Researcher: The site's most distinctive residue is a loop lysine that meets a cluster of acidic antibody side chains. It belongs to D-dopachrome decarboxylase from Patellogastropoda, and the binder is an antibody Fv.

Target sequence: MPICVVHTSVKDEDIPEGFEKGMAEKVAEVLLKPLTNVTVIVHGGCRLYRKETTLPSCVVQLYSIGVFDAARNPTYTPPLIEFIRSQLKLAENRVVIHYREAEKYQFGQ

Starting design: VH: QVQLQQSGAELMKPGASVKISCKATGYTSTYDNIEWVKQRPGHGLEWIGEINPHFDLKHYNEKFKGKATFTADKSSNTAYMQLSSLTSEDSAVYYCARDIFSSPPYTFYWGQGTSVTVSS VL: DIKMTQSPSSMYASLGERVTITCKASQDIDNELNWFQQKPGKSPKTLIYRASSLKDGVPSRFSGSGSGQDYSLTISSLEYEDMGIYYCLQYIFFRITFGSGTKLEIK

Co-folded model of the target and the binder:
């Protein structure tokens, strides 16, 4: 059950309409998980400082079961960053993704 | 080579709606956005907003919310902008432009423009 | 919104002259700036992207420079075909904004 938490200094009014759904579709594609199992949370207007500047940026926390390790994570990063950068109009090195490998027992429904 | 072909000039009455098309030819990336721009004589250029046709993501300039509506048809590589409740202030040349996302940075390829004239 | 202050609004120059057009942003835009040219009755054509990168097919006499808030377009040796209106645009803060344009005429 992927959970994707997006934190960005992009203000809510400047986040494209449909971004949550588009992000969910991209996560499902990249992780090979059913779209029906993906949850996306977007926090706009965050106060972010990264690489010595407050220019627009984004931090992503991505939780999922059985998909994250040192070998696979680098294959996920380019398509996820390209989606985020192109749709939030972020410059190079303004997106970071923190992958969190999770266990089934850590999720309740 | 990426080329953008826009629909032809429109003569419209006040209160009507018009739909402008922007067809991309050549190879396209799923990450590229289509930008919409208004140009009136003596008034410079205004950004209306953008659509990503693949992801169906839309970002409007607040000034044009309620005036402009973006749609796209992926199968024909065509983006559309509808302008509603036309007034004389909507008389302008409207451009689409392809915002090419790549590493390195963004470049724009412009359509030929669509003239909209709203008669009184 | 980020205001783009473009100067001059118009200018005359001679063939072979070095021409410089400037844009000042109201905030640091981290080189996320394009220059484009528009000739009368024609669609815009991009010359420079990301402040200093020359678009393919654009003559090498065109160059861009600057950083932070201050940017310039330079034509090293003006040619007759370079007449037109030059614009800058910025795109870093999700709302694209344009300079007011510089009309370049050859005397």
């Amino acid at each position: 059950m992927p959970i994707c938490v997006v934190h960005t200094s992009v203000k809510d009014e400047d986040i494209p309409e449909g971004f949550e759904k588009g992000m969910a579709e991209k996560v499902a594609e990249v992780l090979l998980k059913p779209l029906t199992n993906v949850t996306v949370i977007v926090h706009g207007g965050c106060r972010l400082y990264r690489k010595e500047t407050t220019l627009p940026s984004c931090v992503v926390q991505l939780y999922s079961i059985g998909v994250f390790d040192a070998a696979r994570n680098p294959t996920y990063t380019p398509p996820l960053i390209e989606f985020i950068r192109s749709q939030l109009k972020l410059a190079e090195n303004r997106v970071v993704i923190h992958y969190r490998e999770a266990e089934k027992y850590q999720f309740g429904q | 080579q990426v080329q953008l072909q826009q629909s032809g000039a429109e003569l419209m009455k006040p209160g009507a709606s018009v739909k402008i098309s922007c067809k991309a030819t050549g190879y396209t990336s799923t990450y590229d956005n289509i930008e919409w721009v208004k140009q009136r004589p003596g008034h410079g250029l205004e950004w209306i907003g953008e659509i990503n046709p693949h992801f169906d993501l839309k970002h409007y300039n607040e000034k044009f919310k309620g005036k402009a509506t973006f749609t796209a048809d992926k199968s024909s590589n065509t983006a559309y902008m509808q302008l509603s409740s036309l007034t004389s202030e909507d008389s302008a040349v409207y451009y689409c432009a392809r915002d090419i996302f790549s590493s390195p940075p963004y470049t724009f390829y412009w359509g030929q423009g669509t003239s909209v004239t709203v008669s009184s | 919104d980020i205001k783009m202050t473009q100067s001059p609004s118009s200018m005359y120059a001679s063939l072979g002259e070095r021409v410089t057009i400037t844009c000042k942003a109201s905030q640091d835009i981290d080189n996320e700036l394009n220059w484009f040219q528009q000739k009368p009755g024609k669609s815009p054509k991009t010359l420079i992207y990301r402040a200093s990168s020359l678009k393919d097919g654009v003559p090498s006499r065109f160059s861009g420079s600057g950083s932070g808030q201050d940017y310039s377009l330079t034509i090293s040796s003006l040619e007759y075909e370079d007449m037109g209106i030059y614009y800058c645009l910025q795109y870093i803060f999700f709302r694209i904004t344009f300079g007011s344009g510089t009309k370049l005429e050859i005397k």

How should I read the results?

Modeller: Every structure and binding effect here is computed, and none is measured. Numbering runs sequentially along each chain, with H: marking the heavy chain, L: the light chain and no prefix the target. That lysine is K89, salt-bridged to H:E35, H:E50 and H:D99. Each variant is built on the working design, the best so far, and compared with it.

Researcher: What happens with H:Y31F and H:F55L? H:Y31 hydrogen-bonds to K26 and rests against E82, F83 and S86, while H:F55 contacts K26 and F83.

Modeller: Predicted affinity falls sharply, and no reliable bound structure emerges. Losing the tyrosine hydroxyl or the neighboring ring could each weaken the hold on these helices.

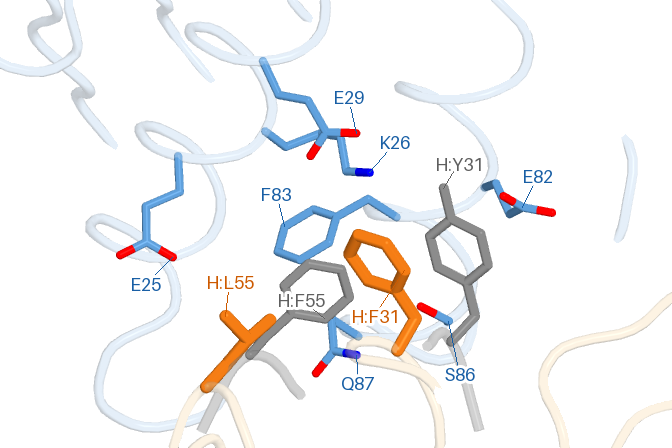
H:Y31F and H:F55L near K26, E82 and F83, with old side chains gray, new ones orange and target residues blue. Here and below, any dashes link polar atoms that lie close in one sampled model; some don't hold up in repeat predictions, and the text doesn't count them.

Researcher: And H:N33K? The asparagine hydrogen-bonds to Q87 and the backbone of S86.

Modeller: The calculation strongly disfavors it and cannot place the antibody with confidence. Lysine probably cannot reproduce the short amide's bonds, and it would bring positive charge near K89.

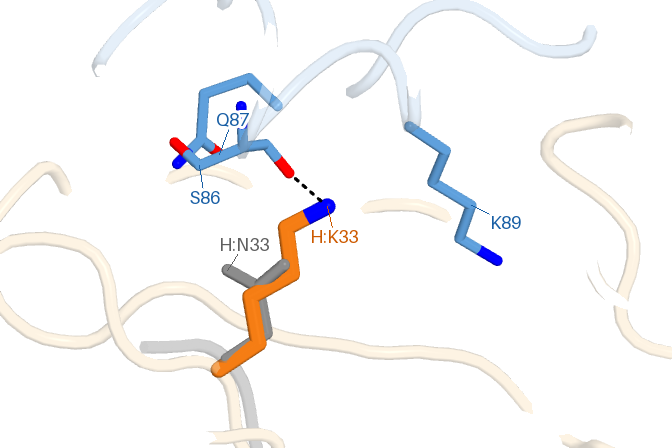
H:N33K beside S86, Q87 and K89.

Researcher: Suppose H:Y31D accompanies H:F101I. Both original rings touch E82 and S86, and H:F101 also lies along R85.

Modeller: That variant is a far poorer predicted binder, with an uncertain pose. Broad aromatic cover of the helix is removed, and aspartate may also repel E82, though these effects cannot be separated.

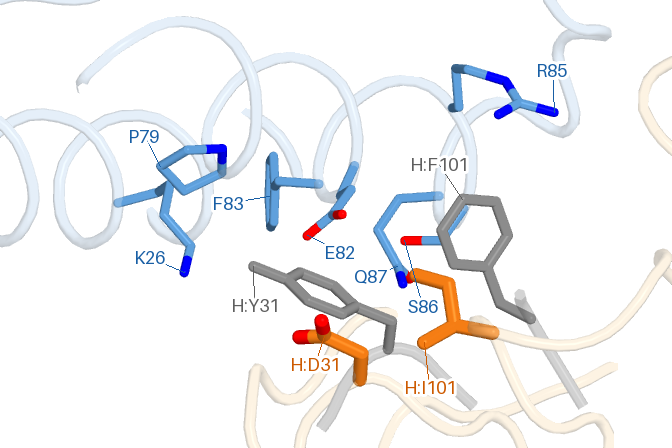
H:Y31D and H:F101I near K26, E82, R85 and S86, with the variant laid onto the earlier design's pose.

Researcher: How about H:K58H with L:I92S? H:K58 forms a backbone-to-backbone hydrogen bond with E17, and L:I92 only grazes L55, P56 and K89.

Modeller: The predicted effect is strongly negative, leaving no dependable pose. The contacts don't explain it, since histidine could keep a backbone bond.

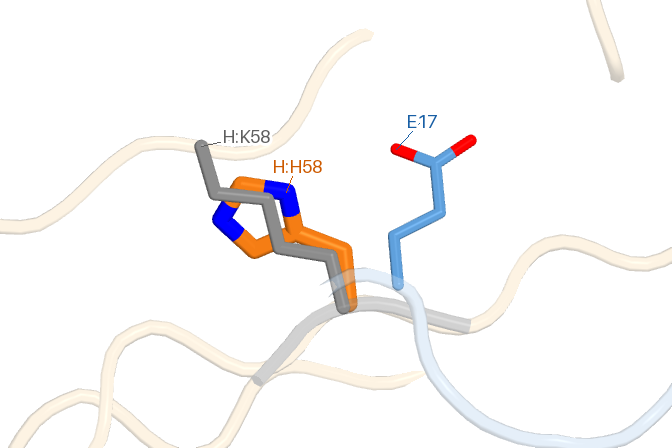
H:K58H beside E17.

Researcher: Consider H:E50L and L:F93L. The glutamate pairs with K89, and the phenylalanine sits against P56.

Modeller: By the score this is far inferior, and the binding arrangement is unresolved. Taking a countercharge away from K89 is a plausible cause, but the pair alone cannot establish that.

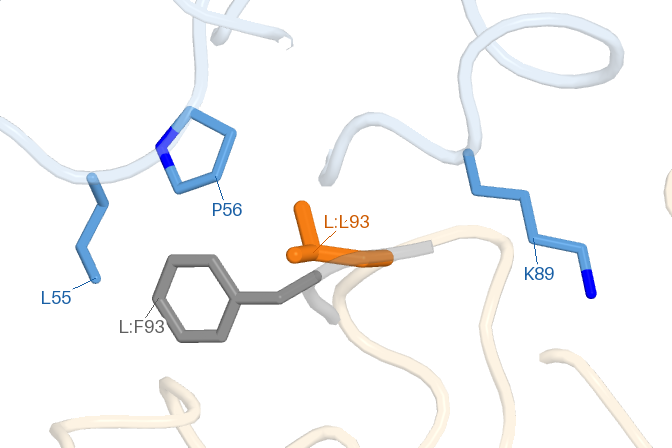
L:F93L near L55, P56 and K89.

Researcher: What of H:L57P with L:F94W? H:L57 contacts G18, F19, F83 and Q87, while L:F94 meets V10, D14, P56, L88 and K89.

Modeller: Predicted affinity drops steeply, without a trustworthy complex to inspect. Proline may distort the heavy-chain loop, and tryptophan may be too bulky for its surroundings.

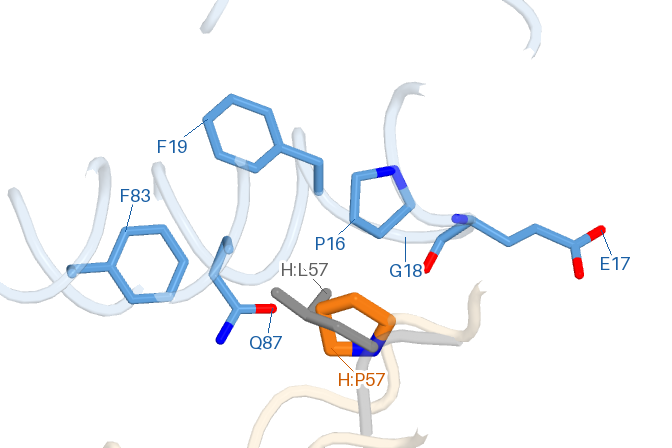
H:L57P near G18, F19, F83 and Q87.

Researcher: And if L:F94W is paired with H:L57F, replacing those same residues?

Modeller: This too is heavily disfavored by the calculation, and its pose is unreliable. The shared tryptophan is a suspect, although phenylalanine could itself crowd F19 and F83.

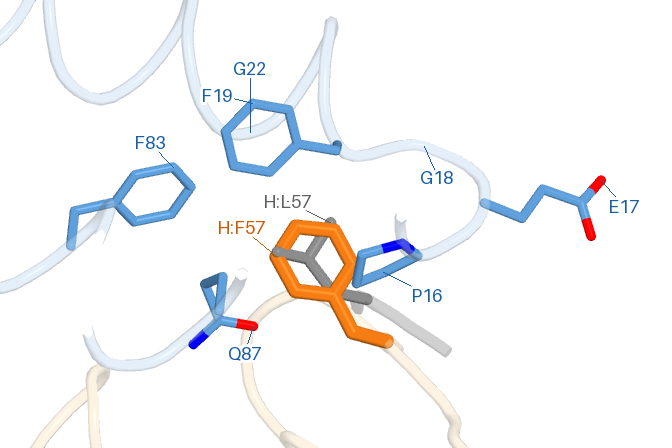
H:L57F near G18, F19, F83 and Q87.

Researcher: What does H:L57I do alone, in the leucine's place among G18, F19, F83 and Q87?

Modeller: It gives a better predicted binder and becomes the working design. Isoleucine keeps F19, F83 and Q87 and trades G18 for P16. Elsewhere, H:Y31 gains packing against K26 and a hydrogen bond to the P79 backbone. Branching closer to the backbone may suit this hydrophobic patch and let the neighboring loop settle.

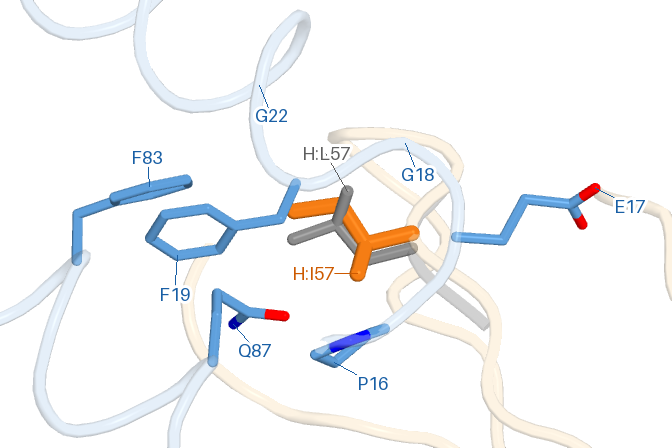
H:L57I near P16, G18, F19, F83 and Q87.

Researcher: Take H:Y31T with H:I57L. The tyrosine now hydrogen-bonds to K26, P79 and, through its own backbone, Q87, and leans on K26, E82, F83 and S86. The isoleucine touches P16, F19, F83 and Q87.

Modeller: There is a large fall in predicted affinity. Threonine retains only E82, with packing and a hydrogen bond, while leucine touches G18, F83 and Q87 but misses P16 and F19. Threonine seems too short to span the two helices, and undoing the isoleucine probably adds to the loss.

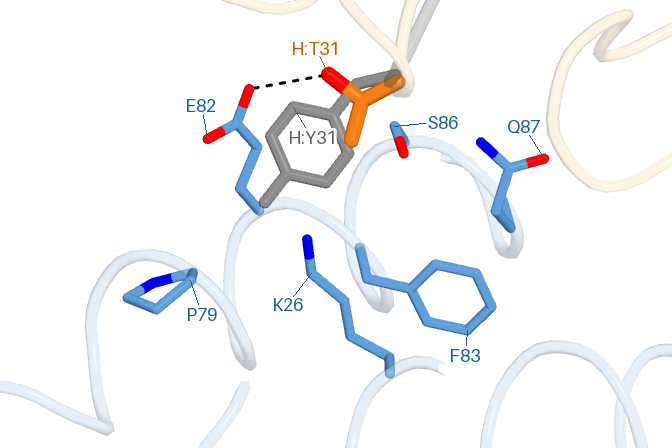
H:Y31T near K26, P79, E82 and F83.

Researcher: How do H:Y106F and L:F94L fare? H:Y106 lies against K89, and L:F94 against V10, D14, L88 and K89.

Modeller: The calculation favors the pair, so both carry forward. Each new side chain keeps its predecessor's partners, leaving the gain unexplained by contacts. Less bulk around K89 might ease the fit, but neither substitution can be credited alone.

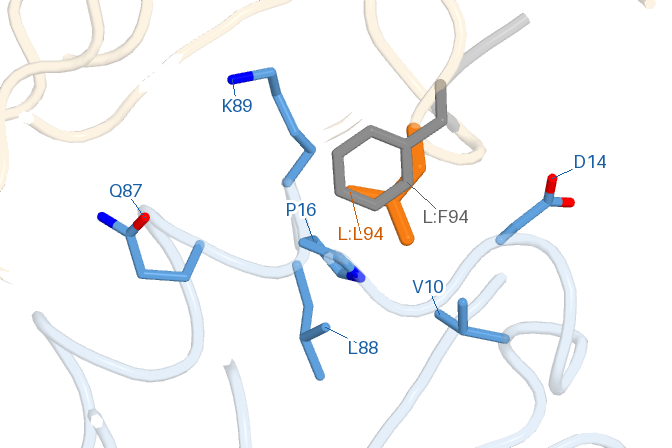
L:F94L near V10, D14, L88 and K89.

Researcher: What about H:F106R, where the ring presses against K89?

Modeller: It is inferior by the score. Arginine still touches K89, but H:Y31 loses its hydrogen bonds with P79 and Q87, and H:F55 loses contact with G22. A positive charge beside the lysine may shift the whole interface, so phenylalanine stays.

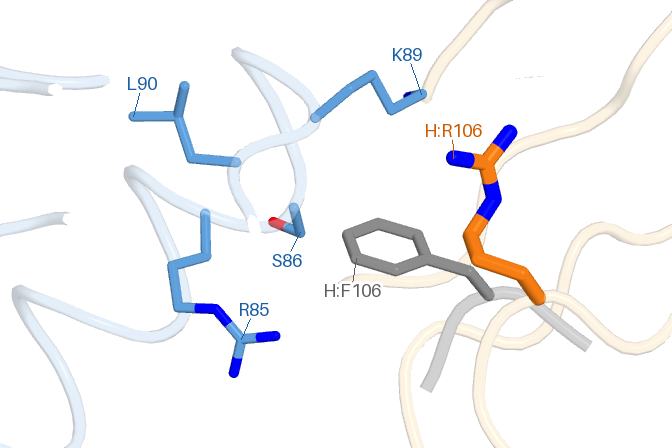
H:F106R near R85, S86, K89 and L90.

Researcher: Now H:F55Y with L:L94G? H:F55 covers G22, K26 and F83, and L:L94 contacts V10, D14, L88 and K89.

Modeller: Predicted affinity rises, and both join the working design. Tyrosine keeps G22 and F83 and reaches E25 in place of K26, while glycine hardly brushes the leucine's partners. H:Y60 gains contact with E17, and L:I92 loses P56. The hydroxyl may suit the helix's polar edge, or glycine may free the light-chain loop. Either way, a large side chain at L:94 appears unnecessary.

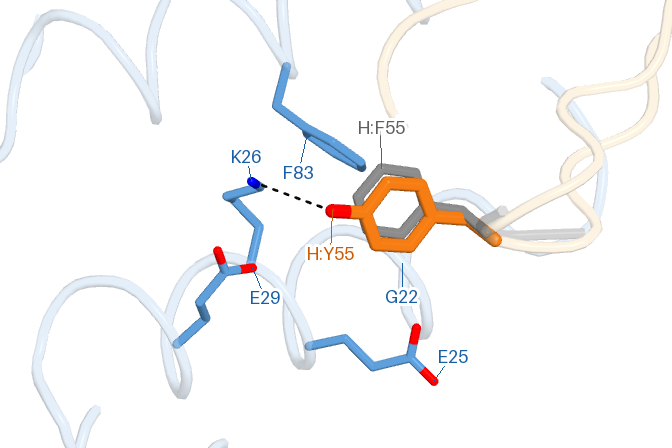
H:F55Y near G22, E25, K26 and F83.

Researcher: What follows from H:T30D and H:F101N? H:T30 has no consistent target contact, whereas H:F101 lies over E82, R85 and S86.

Modeller: The result is a poorer predicted binder and is set aside. Aspartate sits close to the similarly charged E29, asparagine only skims E82 and S86, and L:I96 loses K89. Repulsion and lost packing could both contribute.

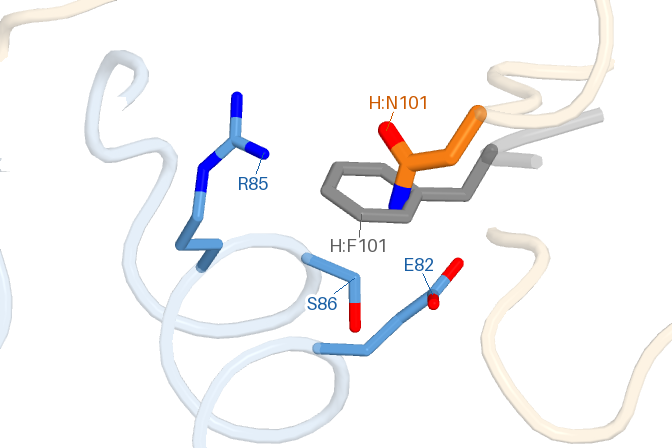
H:F101N near E82, R85 and S86.

Researcher: And L:F93L by itself, at the ring that meets P56?

Modeller: Predicted affinity is essentially unchanged, so the working design keeps phenylalanine. Leucine also contacts P56, suggesting that either hydrophobic side chain serves. This points toward H:E50L as the trouble in their earlier pairing, although the background has since changed.

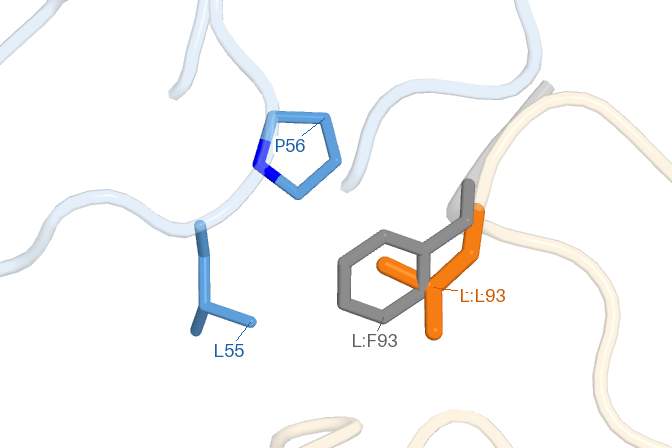
L:F93L beside L55 and P56.

Researcher: What about L:D28W with L:I96Y? L:D28 touches L55, and L:I96 touches K89.

Modeller: The predicted effect is roughly neutral, and neither is adopted. Both rings keep those partners, but the salt bridge between H:E35 and K89 disappears. Any benefit from larger side chains may be offset by that loss.

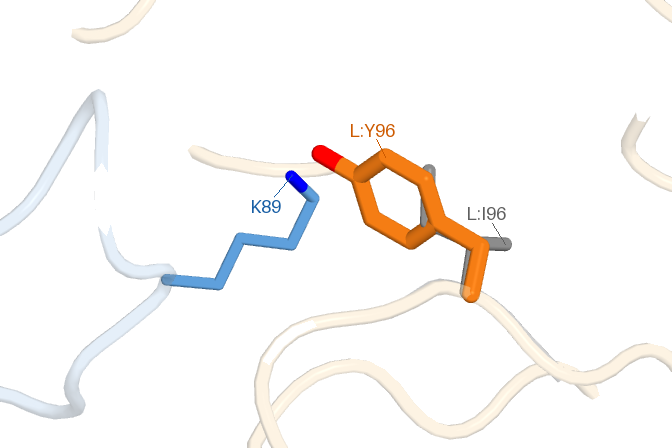
L:I96Y beside K89.

Researcher: Which design comes out best overall?

Modeller: The one carrying H:F55Y, H:L57I, H:Y106F and L:F94G, the last reached by way of leucine. It is a far better predicted binder than the start, with a confidently modelled interface.

Final design: VH: QVQLQQSGAELMKPGASVKISCKATGYTSTYDNIEWVKQRPGHGLEWIGEINPHYDIKHYNEKFKGKATFTADKSSNTAYMQLSSLTSEDSAVYYCARDIFSSPPFTFYWGQGTSVTVSS VL: DIKMTQSPSSMYASLGERVTITCKASQDIDNELNWFQQKPGKSPKTLIYRASSLKDGVPSRFSGSGSGQDYSLTISSLEYEDMGIYYCLQYIFGRITFGSGTKLEIK

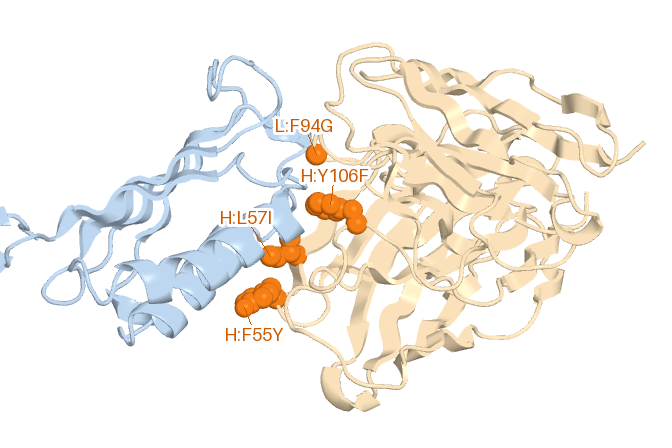
The whole final complex, with the target pale blue, the binder pale orange and side chains that differ from the start as orange spheres.

Researcher: So what does this target want from a binder?

Modeller: The predictions favor acidic partners for K89 at H:35 and H:50, with an uncharged ring at H:106 against K89 and L90. On the helices, they favor tyrosine at H:31, asparagine at H:33 for its hydrogen bonds, and rings at H:55 and H:101. Isoleucine suits H:57, against P16, F19 and F83. In the light chain, L:93 accepts phenylalanine or leucine and L:94 can be small, while L:D1 and L:R95 pair with K11 and D14 in the final model.

The calculation argues against positive charge at H:33 or H:106. With less certainty, because these substitutions came in pairs, it also disfavors shrinking the heavy-chain rings that cover the helices, removing the acid at H:50, placing an acid near E29 and putting tryptophan at L:94.